# Mutating a minibinder against a cyanobacterial polyketide cyclase

Target, a polyketide cyclase from Cyanophyceae: MTKYNFITTWIIEAPREKVWSAIINYPTWPSWWKYVKSVIPVQESHRFTWTTPLLYQLAFDSQITRIEPPKLMELVAKGDVDGIGLWELESVETGTLVRYTWTVETTKLWMNILALLIRPLMEWNHNVIMQEGGEALARLLDAKLISAQAGNKF

Starting binder, 86 residues: DDIEELLEKLDIDDLKAMARFAKLLAKMSKDAFKEFKKILKKMSFKDDDKAYEYGMALQFKYIYEVLKKLLKFIEKLIKKKEKKEQ

Modelled complex:
């Protein structure tokens, strides 16, 4: 079993509670996050469908596994990819620091082979999604996106 | 090499799944390469970001070429395993 982490940090010039309220309201993400096509209730989960920058669709069902308002939300994802999404919010002098950690797990040997080959493609794809997401969230809140940084662990 | 040895150990169902995924990834890499080529044609000669876009195009082209060769090898393995099972 191999884990791949993609870390994104946004600094948004808005109060933490406003940023938190927008992030936890994930059924509304399709209305502002370009790459989120739909979020539909499915039993105890929500099915997220993404149209990625690479023009393919991914779908996975997510369920909250930890929530500590207004600072932490963790979701497990199962579907076309399996993973854990962790949102962490911290108030800072210029607004809100948002750290998003996407952890993908691979359990098959052949998945590890392909993952190593395509890691630059996966990272680029993820970073484009998260950059646009931070810009779109800032616009939704009528705020500035002060920074958007990818935490690279190669 | 080491990758070929690992692939020979996979059962036929895993090889078929890998082939389907590799085909998808190859298409995505080719499309991404074409898109970055279009971007490079539109950028001015003096754009500071041209090195980045050029580097991304090269990476996607490389990934596509490697996936294409890998897929051919996987397809040969699938044929060999199907004959042994007959």
């Amino acid at each position: 079993m191999t884990k791949y982490n993609f870390i994104t940090t946004w600094i948004i010039e808005a109060p933490r509670e406003k940023v938190w309220s927008a992030i936890i309201n994930y059924p509304t993400w399709p209305s502002w996050w370009k790459y989120v096509k739909s979020v539909i209730p499915v039993q105890e989960s929500h099915r997220f469908t993404w149209t990625t920058p690479l023009l393919y669709q991914l779908a996975f069902d997510s369920q909250i596994t930890r929530i500590e308002p207004p600072k932490l939300m963790e979701l497990v994802a199962k579907g076309d990819v399996d993973g854990i999404g962790l949102w962490e919010l911290e108030s800072v002098e210029t607004g809100t620091l948002v750290r998003y950690t996407w952890t993908v797990e691979t359990t098959k040997l052949w998945m590890n082979i392909l993952a190593l080959l395509i890691r630059p493609l996966m990272e680029w794809n993820h970073n484009v999604i998260m950059q646009e997401g931070g810009e779109a969230l800032a616009r939704l809140l009528d705020a500035k996106l002060i920074s958007a940084q990818a935490g690279n662990k190669f | 090499d080491d990758i070929e040895e690992l692939l020979e150990k996979l059962d036929i169902d895993d090889l078929k799944a890998m082939a389907r995924f590799a085909k998808l990834l190859a298409k995505m890499s080719k499309d991404a390469f074409k898109e970055f080529k279009k971007i490079l044609k539109k950028m001015s000669f003096k754009d500071d970001d041209k090195a980045y876009e050029y580097g991304m195009a090269l990476q996607f082209k490389y990934i596509y070429e490697v996936l294409k060769k890998l897929l051919k090898f996987i397809e040969k393995l699938i044929k060999k395993k199907e004959k042994k099972e007959q």

The target site was mostly hydrophobic. A helical stretch running from Leu109 to Trp124 supplied tryptophans and aliphatic side chains, with Lys108 just before it and a second patch from Pro53 to Tyr56. The binder met this surface with three helices and a loop.

All structures and binding changes here were computed, and none was checked by measurement. Each round mutated the running best, and mutations were carried forward only where stated.

## Round 1: Leu10Ala and Gln59Leu

Given Leu10Ala and Gln59Leu, the model expected greatly diminished binding. The binder's loop residue Leu10 had rested on target Trp110, and its Gln59 on target Pro120. Alanine may have left the tryptophan uncovered, but the variant could not be placed reliably, and neither mutation was isolated.

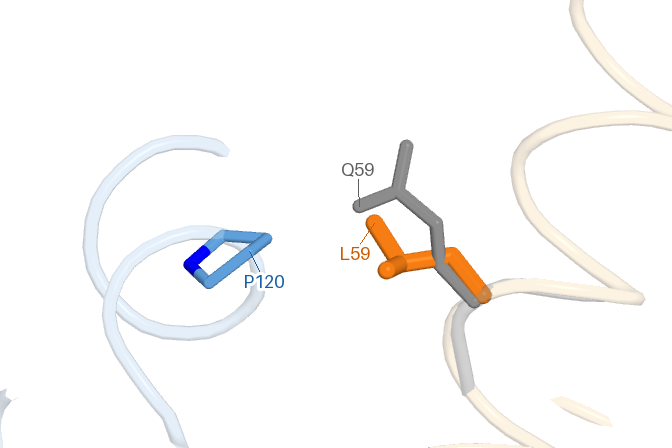
Gln59Leu overlaid on the earlier pose near target Pro120, with the old side chain gray, the new one orange and target residues blue, as in all close-ups. The close-ups each come from a single predicted structure, whose polar contacts are dashed; a bond that most other predictions lack is treated as absent in the text.

## Round 2: Leu7Met, Tyr52Phe and Leu67Phe

With Leu7Met, Tyr52Phe and Leu67Phe in place, predicted binding fell sharply. Binder Leu7 and Tyr52 had only grazed target Ile113 and Trp124, respectively, while Leu67 lay against target Leu117. The new side chains were all hydrophobic, so shape may have mattered, although no dependable pose emerged to show how.

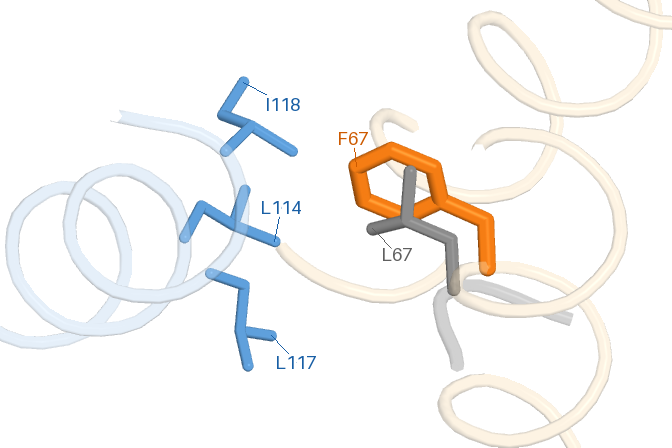
Leu67Phe beside target Leu114, Leu117 and Ile118.

## Round 3: Leu10Ser, Phe60Val and Leu67Ala

The binder with Leu10Ser, Phe60Val and Leu67Ala was predicted to underperform the running best badly. Leu10 had covered target Trp110, Phe60 target Leu121 and Trp124, and Leu67 target Leu117. Shrinking all three probably removed too much nonpolar surface, and the binder's placement became uncertain.

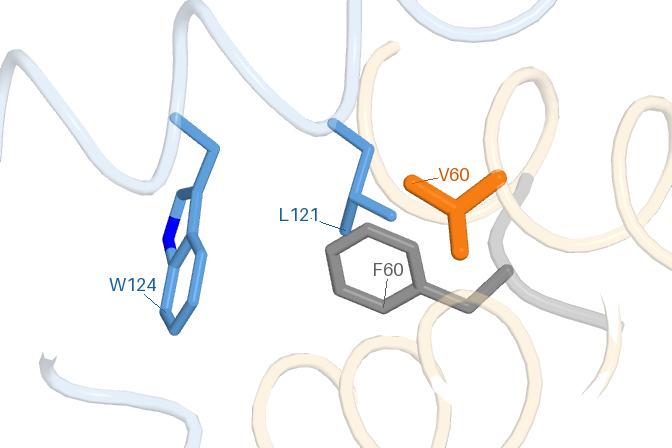
Phe60Val beside target Leu121 and Trp124.

## Round 4: Asp14Tyr, Tyr52Arg and Leu67Glu

Asp14Tyr, Tyr52Arg and Leu67Glu were expected to lower affinity greatly. Binder Asp14 had formed a salt bridge with target Lys108, which tyrosine cannot do. The other mutations put charges where the binder had met target Trp124 and Leu117. Burying charge is costly, but without a trustworthy pose that explanation remained tentative.

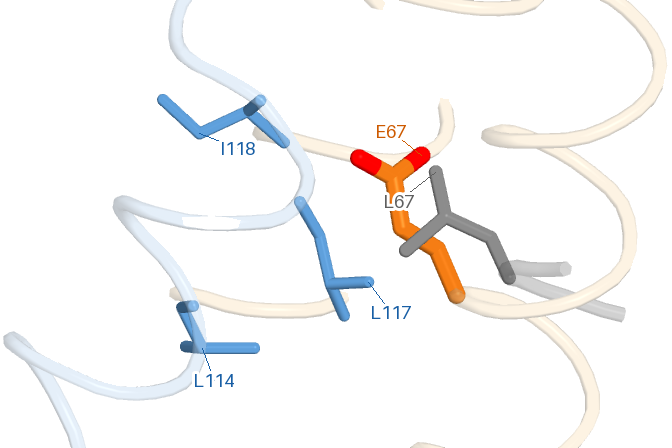
Leu67Glu near target Leu114, Leu117 and Ile118.

## Round 5: Leu6Phe, Met56Ser and Leu70Val

For Leu6Phe, Met56Ser and Leu70Val, the predicted binding outlook was strongly negative. Binder Leu6 had nestled against target Leu109 and Ile113, Met56 had leaned on target Trp124, and Leu70 had brushed target Leu114. The new arrangement was unresolved, though a short, polar serine seemed a poor substitute for methionine against an indole ring.

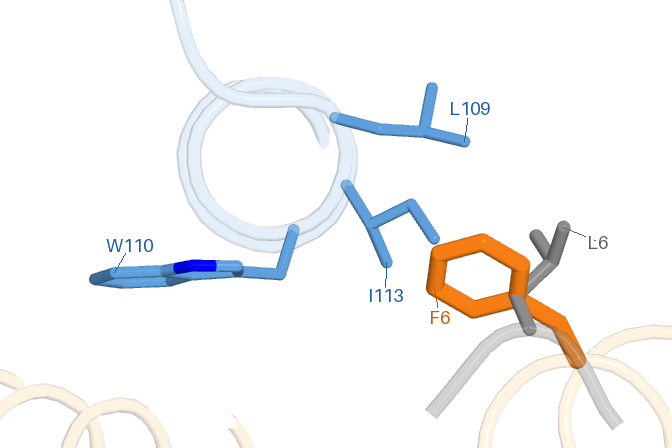
Leu6Phe beside target Leu109, Trp110 and Ile113.

## Round 6: Met18Tyr, Ser29Leu and Phe60Trp

Given Met18Tyr, Ser29Leu and Phe60Trp, the model expected much weaker binding. The binder's flexible Met18 had fitted among target Trp110, Ile113 and Leu114, while Phe60 and, marginally, Ser29 had met target Leu121. Every replacement was larger, so crowding was plausible, but no reliable complex was available to confirm it.

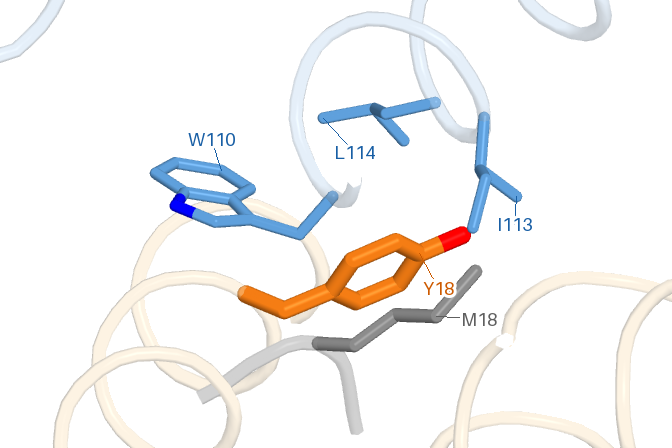
Met18Tyr among target Trp110, Ile113 and Leu114.

## Round 7: Asp14Asn

With Asp14Asn in place, predicted binding fell. Binder Asp14 had touched target Trp110 and paired with target Lys108. Asparagine keeps roughly the same shape without the charge, suggesting that the carboxylate helped this design, though the variant's contacts could not be established.

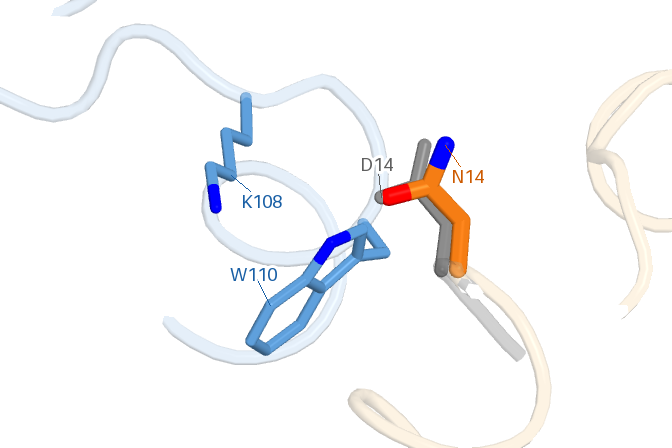
Asp14Asn beside target Lys108 and Trp110.

## Round 8: Gln59Tyr and Phe60Tyr

The binder with Gln59Tyr and Phe60Tyr was predicted to underperform the running best, and its pose was doubtful. The original pair had faced target Pro120, Leu121 and Trp124. Either new hydroxyl might have lacked a partner on this largely nonpolar surface, but their effects could not be separated.

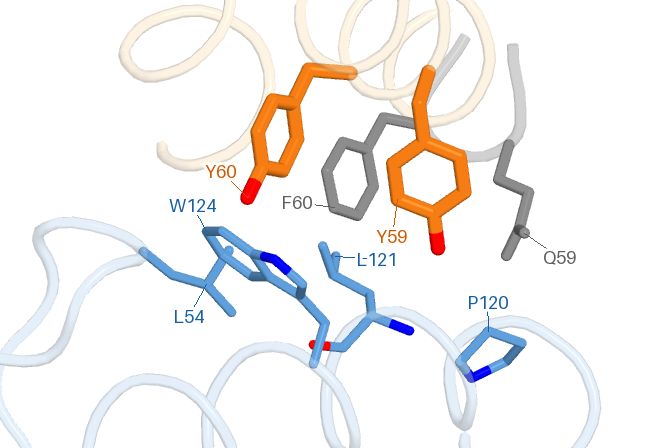
Gln59Tyr and Phe60Tyr near target Leu54, Pro120, Leu121 and Trp124.

## Round 9: Met18Phe, Phe36Ile and Ile63Trp

Met18Phe, Phe36Ile and Ile63Trp were expected to lower affinity substantially. A rigid ring again replaced binder Met18 beside target Trp110, and binder Phe36 lost the ring that had met target Trp124. Ile63, which had skimmed target Leu117, Ile118 and Leu121, became much bulkier. No credible pose showed which change mattered.

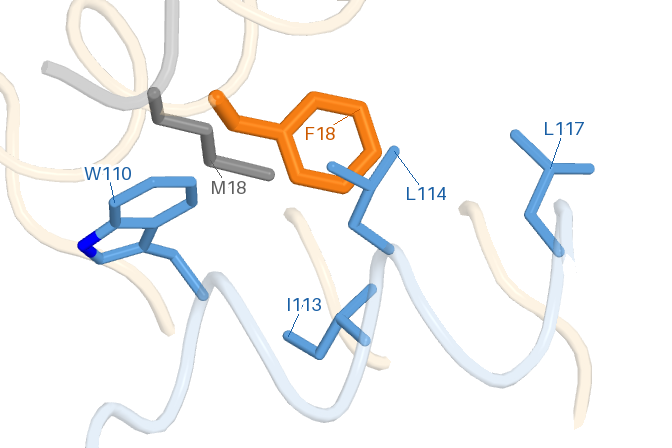
Met18Phe among target Trp110, Ile113, Leu114 and Leu117.

## Round 10: Ala17Val

For Ala17Val, the predicted binding outlook was negative. Binder Ala17 had sat against target Trp110. Valine branches right next to the backbone, which suits helices less well and may have been awkward against the ring. The complex was too uncertain to tell.

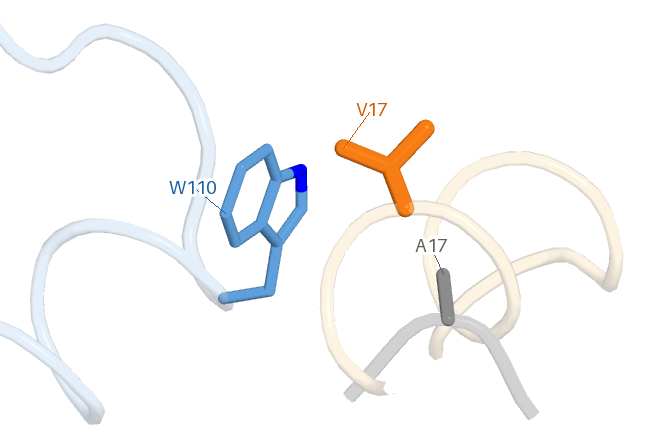
Ala17Val beside target Trp110.

## Round 11: Ile74Leu

Given Ile74Leu, the model expected essentially unaltered binding. Neither side chain at this position in the binder's third helix held a lasting contact with the target. Elsewhere, binder Leu10 lost touch with target Trp110 and binder Leu25 with target Leu114, at no evident cost.

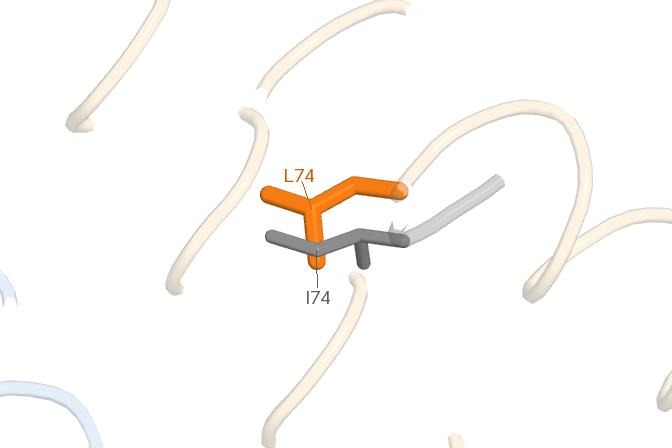
Ile74Leu, with no target residue close enough to draw.

## Round 12: Leu6Arg

With Leu6Arg in place, predicted binding fell. Binder Leu6 had lain against target Leu109 and Ile113, neither of which can compensate a charge. Arginine probably suited that patch poorly, although its position could not be pinned down.

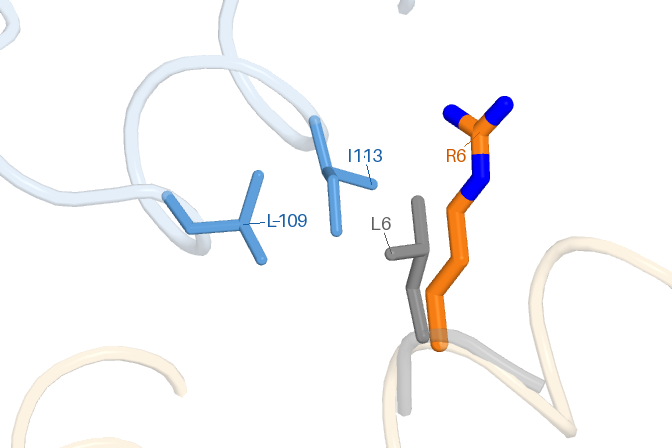
Leu6Arg beside target Leu109 and Ile113.

## Round 13: Asp31Lys and Ala32Asn

The binder with Asp31Lys and Ala32Asn was predicted to outbind the running best, and it took over that role. Asp31 had made no lasting target contact, whereas Lys31 lay against target Leu55, presumably using its hydrocarbon stem. Ala32 had grazed target Leu54, and Asn32 also brushed target Pro53, Leu55 and Trp124. Neither mutation could be credited alone.

Elsewhere, binder Tyr52 gained a hydrogen bond to target Trp124, and binder Leu7 and Leu70 settled onto target Ile113 and Leu117, respectively. Among the losses was the salt bridge from binder Asp14 to target Lys108, which was evidently dispensable here.

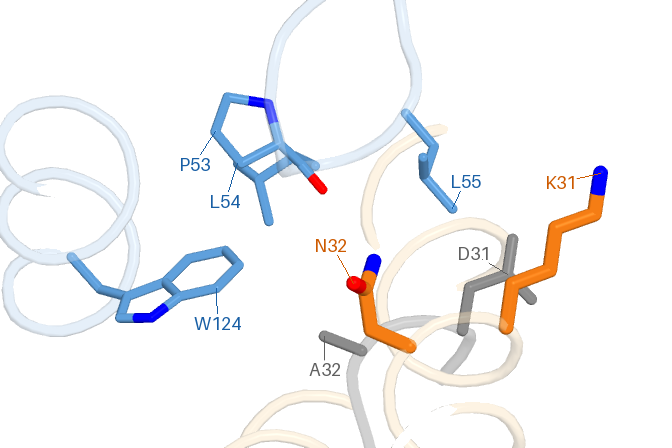
Asp31Lys and Ala32Asn beside target Pro53, Leu54, Leu55 and Trp124.

## Round 14: Leu10Ile, Met18Glu and Tyr52His

Leu10Ile, Met18Glu and Tyr52His were expected to lower affinity steeply. Binder Leu10 had covered target Leu109 and Trp110, and Tyr52 had hydrogen-bonded to target Trp124. Glutamate brought charge into Met18's hydrophobic niche among target Trp110, Ile113 and Leu114. That was a likely liability, though it was not isolated and the pose was unreliable.

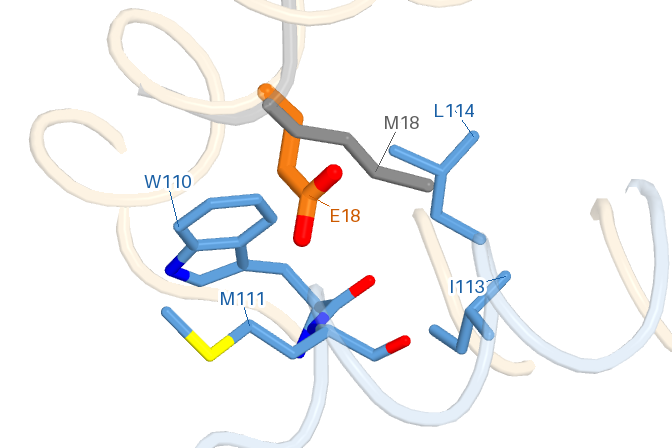
Met18Glu overlaid on the earlier pose among target Trp110, Met111, Ile113 and Leu114.

## Round 15: Leu7Trp, Ala17Val and Phe36Leu

For Leu7Trp, Ala17Val and Phe36Leu, the predicted binding outlook was very poor. The original side chains had met target Ile113, Trp110 and Trp124, respectively. Ala17Val had already been unfavorable alone, and a bulky Trp7 or smaller Leu36 may have added to the damage. No convincing placement was found.

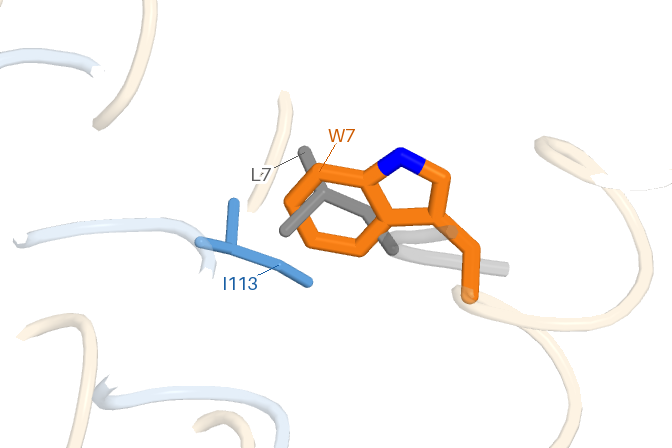
Leu7Trp overlaid on the earlier pose beside target Ile113.

## Round 16: Ala17Gln, Met28Gly and Ile63Tyr

Given Ala17Gln, Met28Gly and Ile63Tyr, the model expected greatly improved binding, and all three were carried forward. Binder Gln17 kept alanine's contact with target Trp110 and added a hydrogen bond to it, so size alone seemed not to explain valine's result. Tyr63 extended isoleucine's contact with target Leu121 to Ile118 and Pro120. Gly28 gave up methionine's packing on target Leu54, Leu55 and Tyr56, retaining only a light touch on the leucines.

Binder Asn32 now hydrogen-bonded to the backbone of target Pro53, perhaps because glycine allowed a closer approach. Binder Ile3 gained contact with target Leu116, while binder Phe36 and Tyr52 let go of target Trp124. The gain belonged to the mutations as a set.

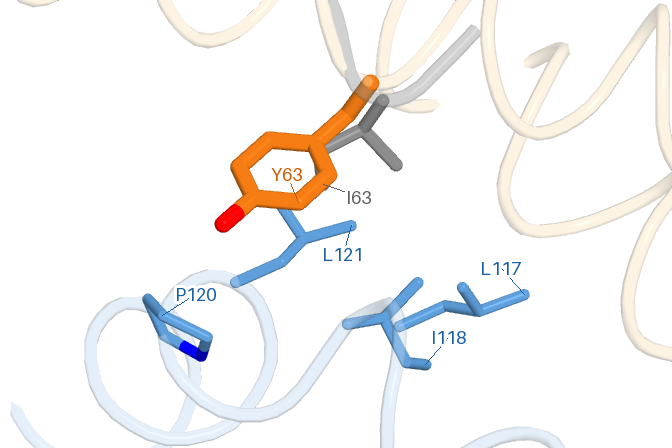
Ile63Tyr among target Leu117, Ile118, Pro120 and Leu121.

## Round 17: Leu25Asn and Phe60Val

With Leu25Asn and Phe60Val in place, predicted binding fell sharply, and the binder shifted. Leu25 had rested on target Tyr56, whereas Asn25 touched target Leu54 and hydrogen-bonded to its backbone. Val60 still reached target Leu121 and Trp124, but binder Leu24 and Lys31 lost target Tyr56 and Leu55, respectively. The new hydrogen bond and fresh contacts elsewhere apparently could not repay the lost packing.

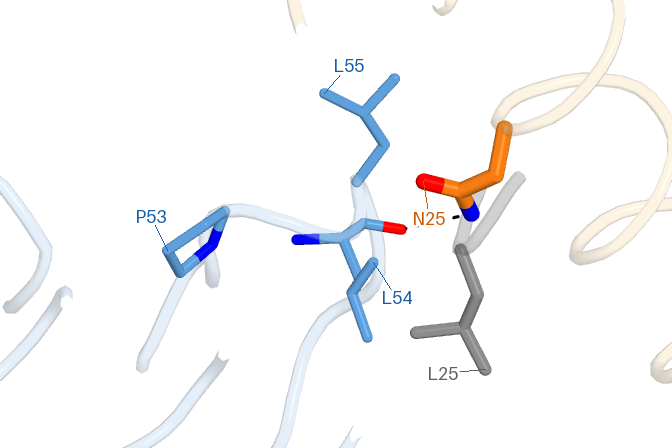
Leu25Asn near target Pro53, Leu54 and Leu55, with the old binder overlaid on the new pose.

## Round 18: Gln59Phe

The binder with Gln59Phe was predicted to outbind the running best, and it replaced that design. Gln59 by then had no lasting target contact, whereas Phe59 lay against target Pro120, Leu121 and Trp124. Binder Leu67 also gained target Ile118. The ring probably helped by covering exposed nonpolar surface. Leucine and tyrosine had been tried here only alongside other mutations in an earlier design, so their results did not contradict this.

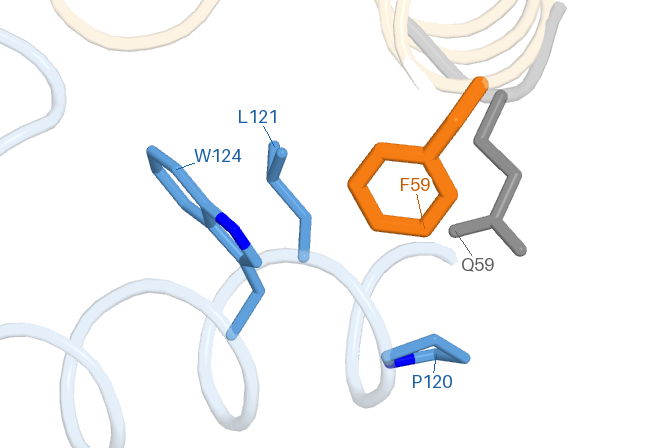
Gln59Phe beside target Pro120, Leu121 and Trp124.

## Round 19: Ile3Val and Lys9Gln

Ile3Val and Lys9Gln were expected to leave affinity about intact, and they were not kept. Binder Ile3 had touched target Leu116 and Leu117, while the shorter valine reached only Leu117. Neither Lys9 nor Gln9 engaged the target consistently. The Leu116 contact therefore seemed to contribute little.

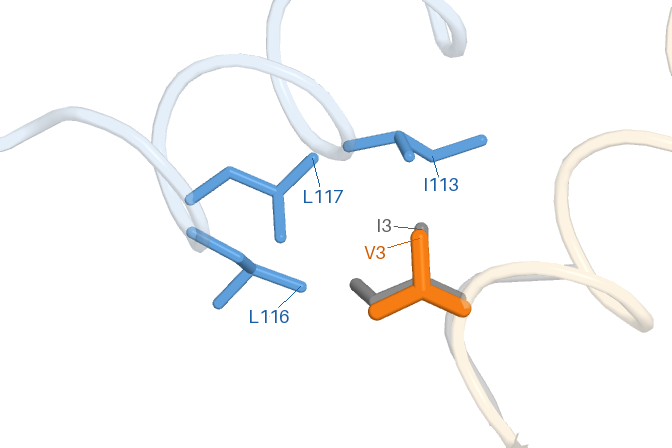
Ile3Val near target Ile113, Leu116 and Leu117.

## The final design

The best design came from round 18 and carried Ala17Gln, Met28Gly, Asp31Lys, Ala32Asn, Gln59Phe and Ile63Tyr. It was predicted to bind far better than the starting binder, with a confidently modelled interface.

Final sequence: DDIEELLEKLDIDDLKQMARFAKLLAKGSKKNFKEFKKILKKMSFKDDDKAYEYGMALFFKYYYEVLKKLLKFIEKLIKKKEKKEQ

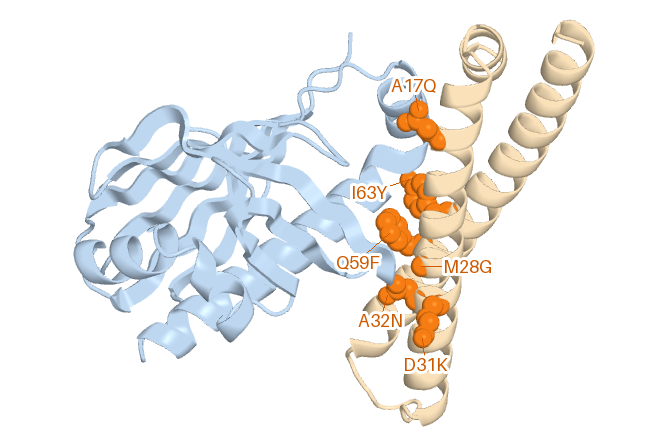
The whole final complex, with the target pale blue, the binder pale orange and side chains that differ from the start as orange spheres.

## What this target wants from a binder

The predictions favored broad hydrophobic coverage. Around target Trp110, Ile113 and Leu114, that meant binder leucines at 6, 7 and 10, a flexible Met18 and an aromatic Phe21, joined by Asp14 and a hydrogen-bonding Gln17. Around target Pro120, Leu121 and Trp124, it meant Met56 and rings at binder positions 59, 60 and 63, with Phe59 the only improvement isolated. Binder Leu67 and Leu70 covered target Ile118 and Leu117.

At the patch from target Pro53 to Tyr56, the favored arrangement had binder Leu24 and Leu25 on the tyrosine, glycine at 28, a long Lys31 on Leu55 and Asn32 bonding to the backbone.

The predictions argued most directly against arginine at binder position 6, asparagine at 14 and valine at 17. Every combination that replaced binder Leu10, Met18, Phe60 or Leu67 also fared worse, although individual blame remained uncertain. Overall, they favored keeping that packing, avoiding charged groups buried against nonpolar patches, and adding hydrogen bonds where the surrounding hydrophobic contacts could be preserved.